The target was a helix-turn-helix protein from unclassified Dolichocephalovirinae.

Target sequence: MPRPIDQRVSDHVGAVVAETREKRGLSRAELARGMGISEVAMHHYEKGNRRITVDNLFTLASLLGKPVSHFYKGLEIEGPAALTPAPRAKVKTSA

Starting nanobody, numbered sequentially along the chain: QVQLQESGGGLVQAGGSLRLSCAASGNIIRFNAMGWYRQAPGKEREFVAAISVDDTIVYADSVKGRFTISRDNAKNTVYLQMNSLKPEDTAVYYCASLNNDYWGQGTQVTVSS

Predicted structure:
């Protein structure tokens, strides 16, 4: 069962990884090699196309010199209702 | 204030070796990702190597296989072993603490042909 929050989180974390890597002067290929993954896999992490495992996120944070929380800054965690459809108010405006 | 001090630079012939040291004030080597950067005359500073707190290591492509970064937490020191040196490795080498962007003053490495 897909979880919409996963894609939003993956997009955000991936973008922050890319920005932080660029500020450190590392190419995608160089960081990928340090991680033990392919450059293609690293690209997919940065684009949010692949979920970053907790182990890989820890290693990324450690290598880039950032707390793990850095990669979540600005990302909001919605309450339980965020996973259910909004009340029908918007849908019923035409009815 | 945290201070980083590089040492071990000098003049060496091509094919030779040097070992750079980066001594830190405070207890930062143990808890921070540490990096080596270099800047040749007329060029931008470029990444050389980094080591994370858990010893994950990244090298620039230009030095992979020739340089080795290591850390001695007890001595609060990071090392860069540079083997098979080439004239293009000539630069000022800087140690950095990546977590807080502290930089050393640099040490000159000159590789003669």
């Amino acid at each position: 069962m897909p979880r919409p929050i996963d894609q939003r989180v993956s997009d955000h974390v991936g973008a922050v990884v890319a920005e932080t890597r660029e500020k450190r002067g590392l190419s995608r290929a160089e960081l990928a090699r340090g991680m033990g993954i392919s450059e293609v896999a690293m690209h997919h992490y940065e684009k949010g196309n692949r979920r970053i495992t907790v182990d890989n996120l820890f290693t990324l944070a450690s290598l880039l010199g950032k707390p793990v929380s850095h990669f979540y800054k600005g990302l909001e965690i919605e309450g339980p209702a965020a996973l259910t459809p909004a009340p029908r108010a918007k849908v019923k405006t035409s009815a | 204030q945290v201070q980083l001090q590089e040492s071990g630079g000098g003049l060496v012939q091509a094919g030779g070796s040097l070992r750079l040291s980066c001594a830190a004030s405070g207890n930062i080597i143990r808890f921070n990702a540490m990096g080596w950067y270099r800047q040749a005359p007329g060029k931008e500073r470029e990444f050389v190597a980094a080591i994370s707190v858990d010893d994950t290591i990244v090298y620039a492509d230009s030095v992979k296989g020739r340089f080795t970064i290591s850390r001695d937490n007890a001595k609060n020191t990071v090392y860069l072993q540079m083997n098979s040196l080439k004239p293009e490795d000539t630069a000022v080498y800087y140690c950095a603490s990546l977590n807080n962007d502290y930089w050393g003053q640099g040490t000159q490495v000159t590789v003669s042909s």

All structures and binding effects described here were computed, and only experiments could confirm them.

The first candidate carried I51F in the nanobody's CDR2 and was a poorer predicted binder than the starting design. I51 had made no steady contact with the target, yet with phenylalanine there the nanobody had no reliable placement. The contacts did not explain this, though the larger ring may have disturbed the nanobody's own packing.

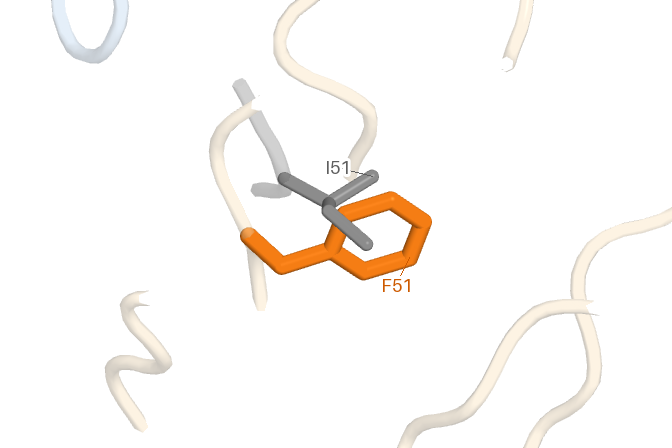
The I51F swap, with no target residue near enough to draw; close-ups show old side chains in gray, new ones in orange and target residues in blue. Dashes in these pictures mark polar contacts in a single prediction; some don't hold up in repeat predictions, and the text doesn't count them.

D54K+L98I, spanning CDR2 and CDR3, was predicted to diminish binding. D54 had only grazed the target's F58, T59 and S62, whereas L98 had packed against target R24 and held it through a backbone hydrogen bond. The candidate could not be docked with confidence, and either the charge reversal or the altered branching at 98 could have been responsible.

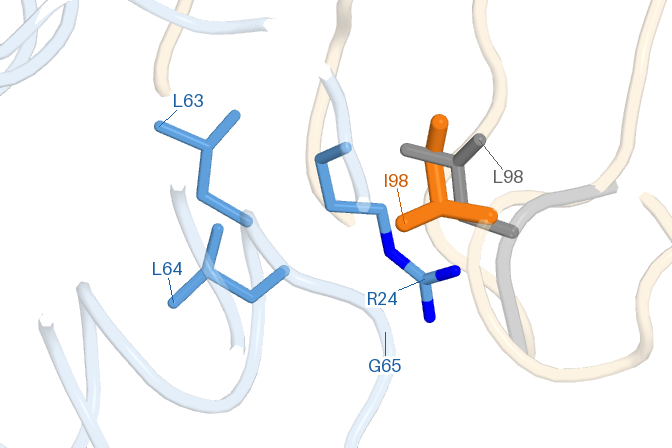
L98I, laid onto the earlier design's pose, with target R24, L63, L64 and G65.

A50L, in CDR2, brought a large predicted gain. The small alanine had scarcely reached the target's L63, while leucine packed against target L26. Nearby, the nanobody's T56 picked up target G34, and its V58 let go of L26. The longer nonpolar side chain probably filled space beside the target's leucines, burying more hydrophobic surface. This candidate became the running best.

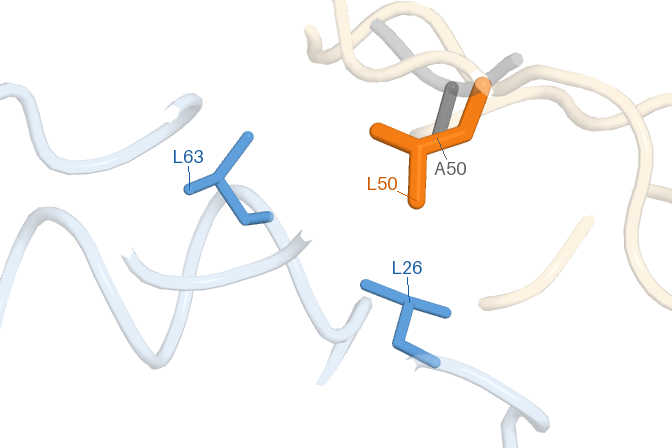
A50L with target L26 and L63.

With N99Q in CDR3, predicted affinity was much lower than for the running best. Glutamine lay against the target's G65 just as asparagine had, but the salt bridge from nanobody D101 to target R24 disappeared. One extra methylene may have shifted the loop, although the contacts alone gave little reason for so large an effect.

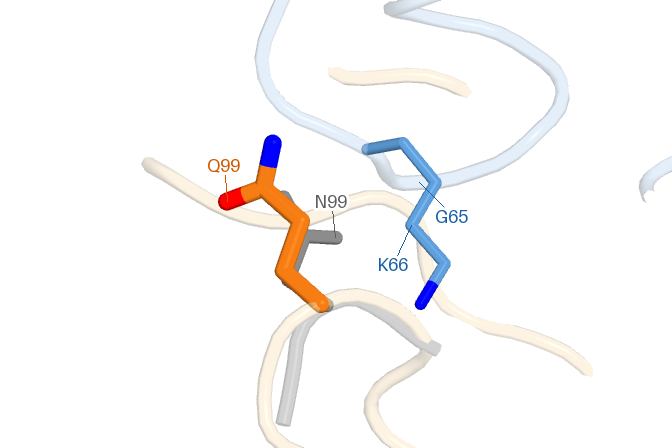
N99Q with target G65 and K66.

L50D was computed to be strongly unfavorable. Leucine's packing against target L26 gave way to a complex with no dependable arrangement. Aspartate is short and charged, and burying it beside a leucine would likely cost it its surrounding water without supplying a polar partner in return.

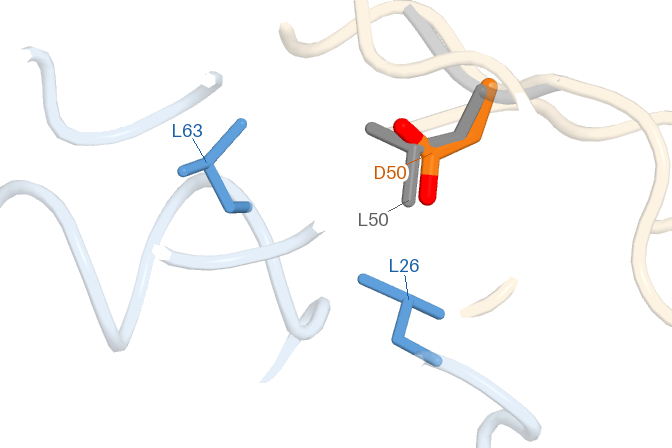
L50D, laid onto the earlier design's pose, with target L26 and L63.

The next candidate, A33L+Y59H+L98Y, changed all three CDRs and was a much poorer predicted binder. In the running best, nanobody A33 sat at the fringe of target S62, L63 and G65, Y59 made a backbone hydrogen bond with target R33, and L98 engaged target R24. No trustworthy pose remained. Added bulk at 33 or 98 might have crowded the interface, but the effects could not be separated.

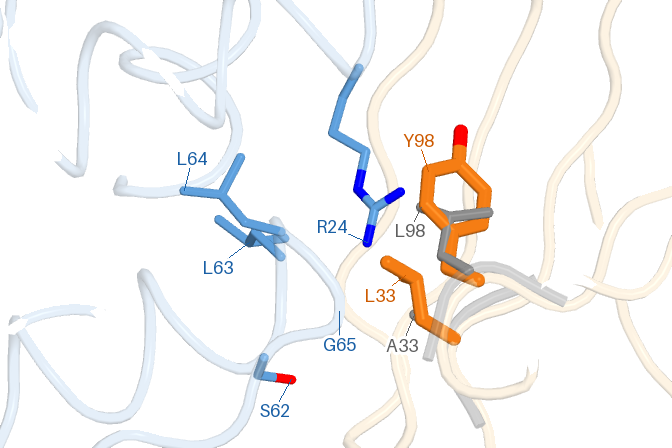
A33L and L98Y with target R24, S62, L63, L64 and G65.

I57G+V58L+Y59R rewrote a stretch of CDR2 and gave a predicted loss. Glycine gave up I57's faint contact with target G34. Leucine at 58 kept target L63 and exchanged E30 for L26 and G34, while arginine at 59 merely brushed target E30 and R33, without the old backbone hydrogen bond. The nanobody's T56 also lost target G34, and its K64 lost target R33. A more flexible backbone and a positive charge near R33 could each have loosened this edge.

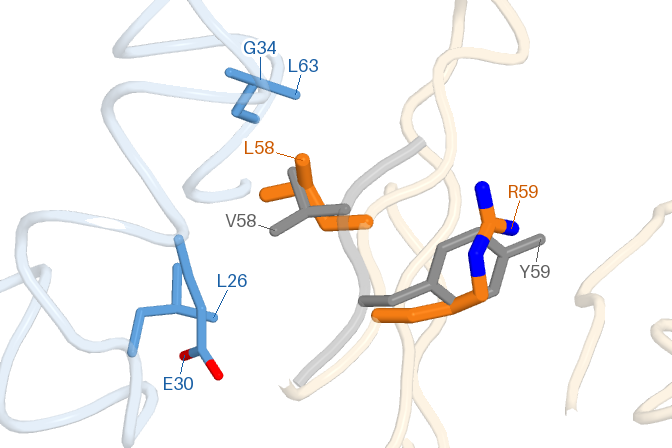
V58L and Y59R with target L26, E30, G34 and L63.

Predicted affinity was far lower with L50R. Where leucine had rested on target L26, arginine left the nanobody without a convincing position. Since aspartate had also fared badly here, the site appeared to need a nonpolar side chain and to tolerate neither sign of charge.

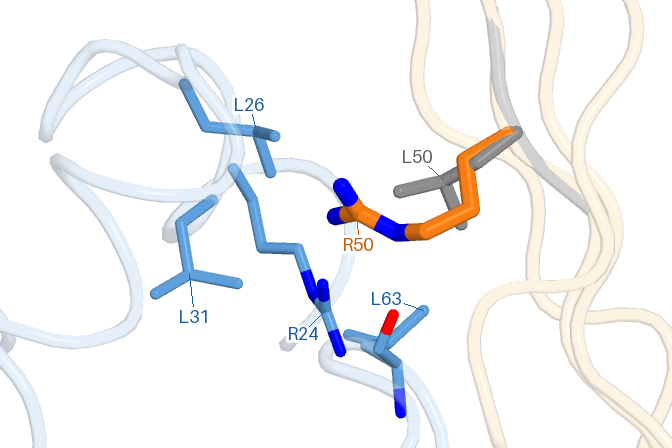
L50R, laid onto the earlier design's pose, with target R24, L26, L31 and L63.

L50I+Y59W+N99T was predicted to diminish binding sharply. Isoleucine only skimmed target L26 and L63, and threonine at 99 only skimmed target G65, although tryptophan preserved the backbone hydrogen bond to target R33. The nanobody's V58 regained target L26, but T56 and K64 lost their packing on target G34 and R33. Isoleucine and threonine both branch close to the backbone, which may have left them short of the surfaces their predecessors reached.

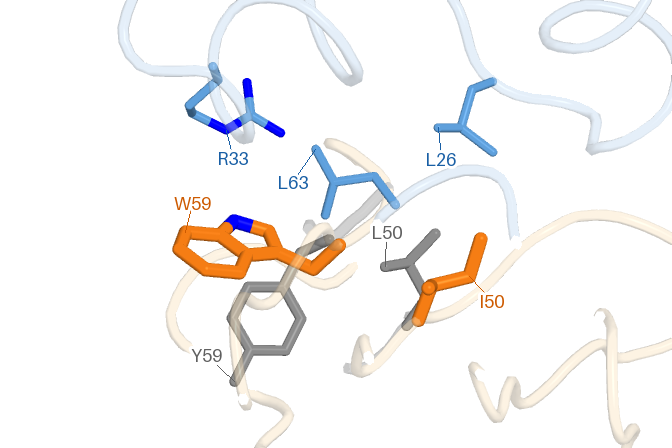
L50I and Y59W with target L26, R33 and L63.

A33P+L50Y+D54Y produced a large predicted loss. The swaps replaced the leucine that packed on target L26, along with two residues that lightly touched the region around target S62, and no credible docking emerged. Tyrosine may have been too big for position 50, or proline may have strained CDR1, but neither was tested alone.

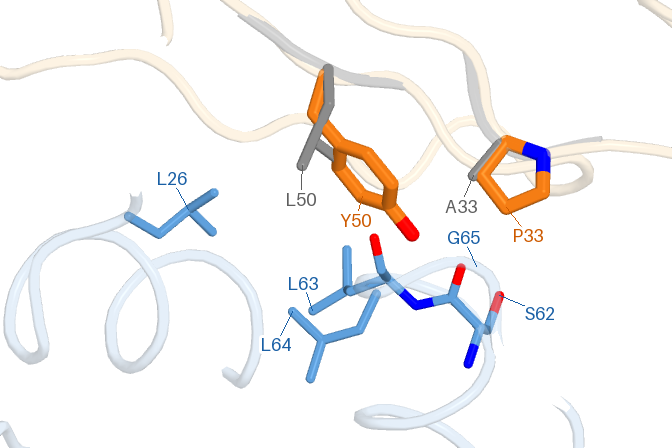
L50Y and A33P, laid onto the earlier design's pose, with target L26, S62, L63, L64 and G65.

V58A+L98F was also computed to be highly unfavorable. V58 had packed against target E30 and L63, and L98 against target R24; afterward the binding geometry was uncertain. Trimming the valine could have left a gap, while a rigid aromatic ring could have fitted poorly beside R24.

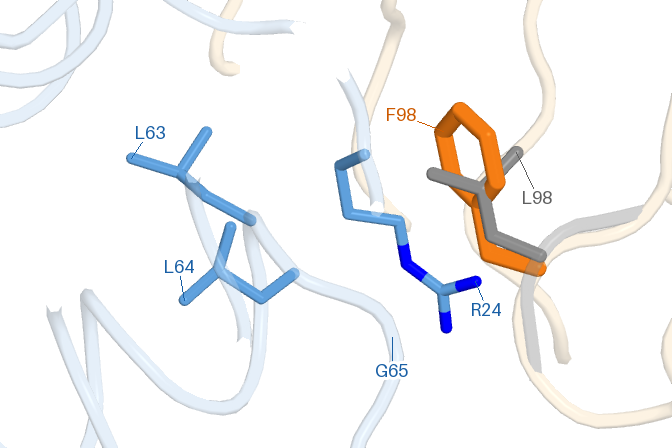
L98F, laid onto the earlier design's pose, with target R24, L63, L64 and G65.

The A33N+T56I candidate was a far poorer predicted binder. T56 had lain against target G34 and L63, with nanobody A33 also just reaching L63, and the pair of swaps left no settled pose. A polar amide may have suited that hydrophobic neighborhood badly, though isoleucine's share in the result was unknown.

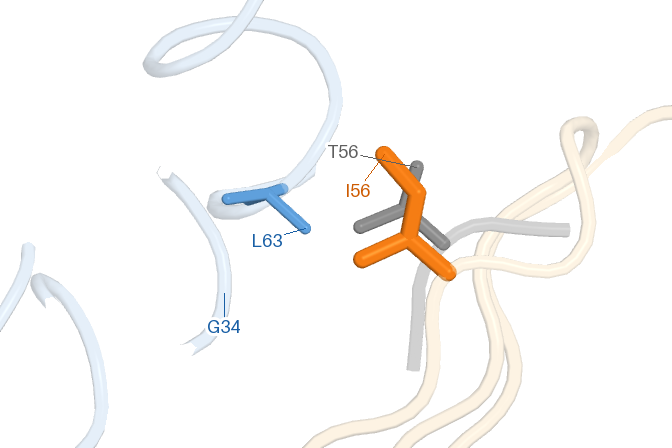
T56I with target G34 and L63.

S52N+T56M, both in CDR2, was predicted to boost binding. Serine had packed only on target L63; asparagine kept that contact, packed on target S62 and formed a hydrogen bond with it. Methionine lay against target T59 in place of threonine's G34 and L63, and nanobody V58 recovered target L26. The longer amide and the flexible nonpolar chain plausibly reached this target helix more easily. Both swaps entered the running best, with the credit undivided.

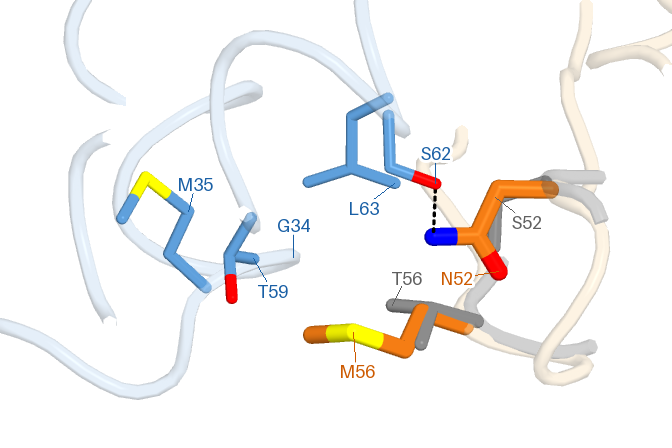
T56M and S52N with target G34, M35, T59, S62 and L63.

With A33V+D55G+I57T, predicted affinity was higher again. Valine turned alanine's glancing contacts into packing on target L63 and G65, and nanobody M56 also reached L63, though L50 lost touch with it. Position 55 still made no steady contact, and 57 still only grazed target G34. Valine's modest extra bulk was the most visible explanation, but the other swaps may have helped shape CDR2. The salt bridge from nanobody D101 to target R24 was lost, suggesting it was dispensable. All three swaps were carried into the running best.

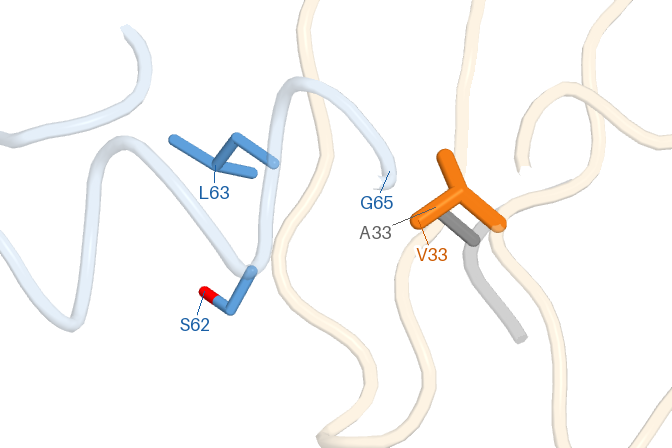
A33V with target S62, L63 and G65.

L50I+V58D+L98P led to a steep predicted loss. V58 had been nestled among target L26, E30, L31 and L63, with L50 on target L26 and L98 on target R24, and the new candidate could not be placed reliably. Aspartate would have brought a negative charge among leucines and close to E30, while proline removed a backbone NH and restricted CDR3. Any of the swaps could have contributed.

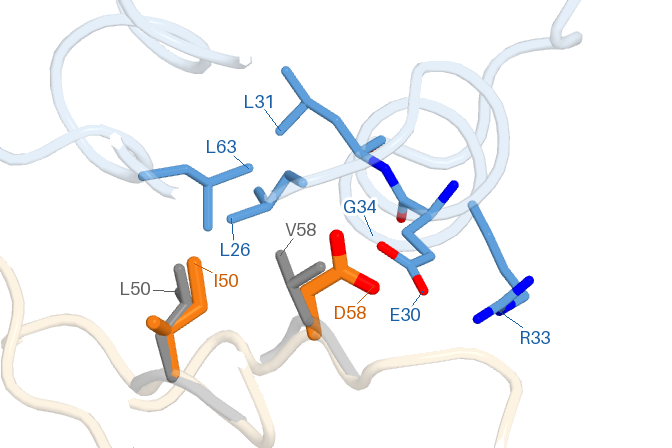
V58D and L50I, laid onto the earlier design's pose, with target L26, E30, L31, R33, G34 and L63.

N52Q+L98D was computed to be very unfavorable. N52 had hydrogen-bonded to target S62 and packed on S62 and L63, while L98 had lain along target R24. The resulting pose was unresolved. Glutamine may have overshot the serine, and although aspartate can pair with arginine, it could not offer leucine's nonpolar surface.

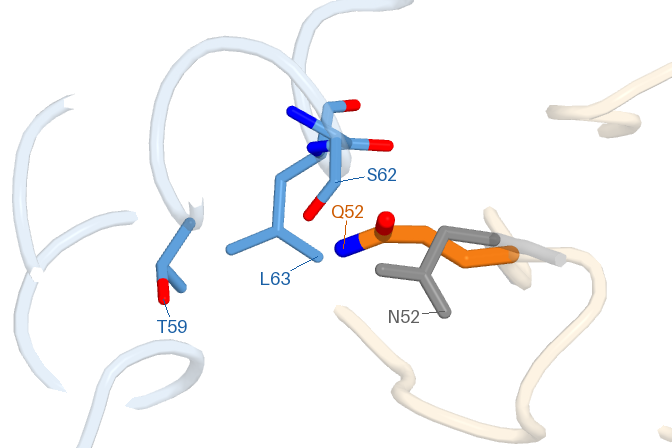
N52Q, laid onto the earlier design's pose, with target T59, S62 and L63.

Y59P+N99G made a much poorer predicted binder. Proline retained the backbone hydrogen bond to target R33, but glycine barely met target R24 and G65, where asparagine had packed on G65. Framework residue F47 gained target E30, while the nanobody's V33 lost target L63 and its V58 lost target L26 and L31. The hydrophobic center of the interface seemed to have loosened.

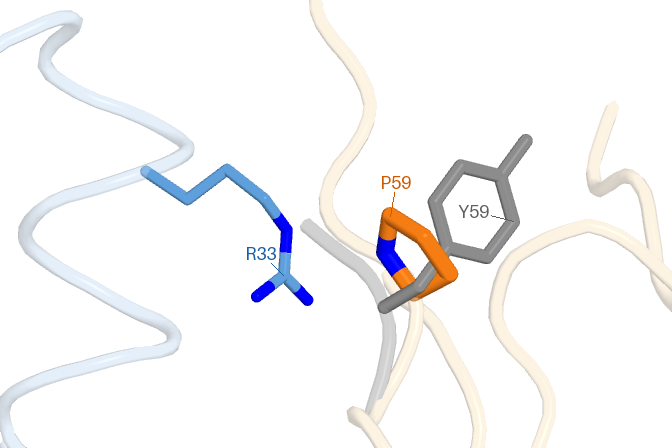
Y59P with target R33.

Y59P+L98I was predicted to diminish binding greatly. The backbone bond to target R33 again survived, and isoleucine still packed on target R24, though without L98's backbone hydrogen bond. Nanobody V33 and V58 lost the same leucine contacts as in the previous candidate. That shared pattern suggested that proline distorted the segment next to V58, although Y59P was never tested by itself.

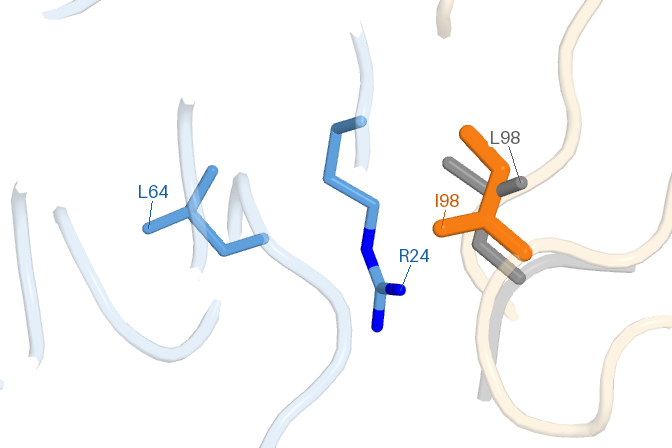
L98I with target R24 and L64.

The best design overall was therefore the one carrying A33V+A50L+S52N+D55G+T56M+I57T. It was a far better predicted binder than the start, and its interface was modelled with confidence.

Final sequence: QVQLQESGGGLVQAGGSLRLSCAASGNIIRFNVMGWYRQAPGKEREFVALINVDGMTVYADSVKGRFTISRDNAKNTVYLQMNSLKPEDTAVYYCASLNNDYWGQGTQVTVSS

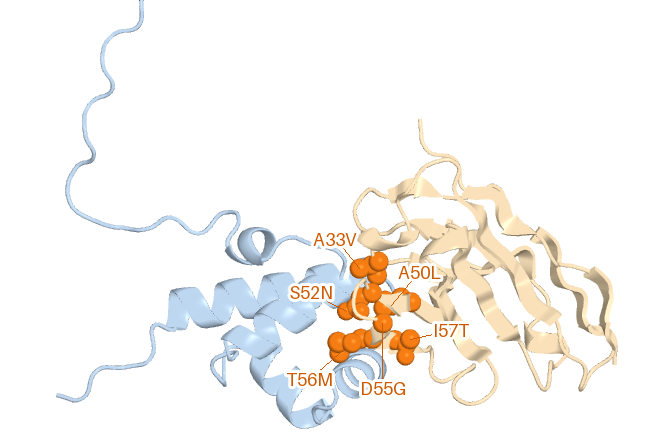
The whole final complex, with the target in pale blue, the nanobody in pale orange and the side chains that differ from the start as orange spheres.

Against this target, the predictions favored well-fitted nonpolar side chains over the patch formed by its L26, L31 and L63. The clearest preference was for leucine at nanobody position 50, which outperformed alanine, aspartate and arginine in single swaps. Valine at 58, valine at 33 and framework F47 completed that packing. Along the target helix bearing T59 and S62, the favored pairing was a flexible methionine at 56 and a hydrogen-bonding asparagine at 52.

At the edges, the predictions favored keeping what the nanobody already had. Its Y37 and L98 held target R24 through packing and hydrogen bonds involving the backbone, and its N99 lay against target G65. On the other side, nanobody Y59 made a backbone hydrogen bond with target R33, and D61 formed a salt bridge with that arginine, despite like charges sitting close together at D61 and target E30, and at nanobody K64 and target R33.

The predictions argued most directly against charge at 50, phenylalanine at 51 and glutamine at 99. Charge or a smaller side chain at 58, proline at 59 and every replacement of L98 appeared only in losing combinations, so they warranted caution on less direct evidence. Overall, the favored nanobody covered the target's leucines with modest additions of nonpolar bulk while preserving the hydrogen bonds around them.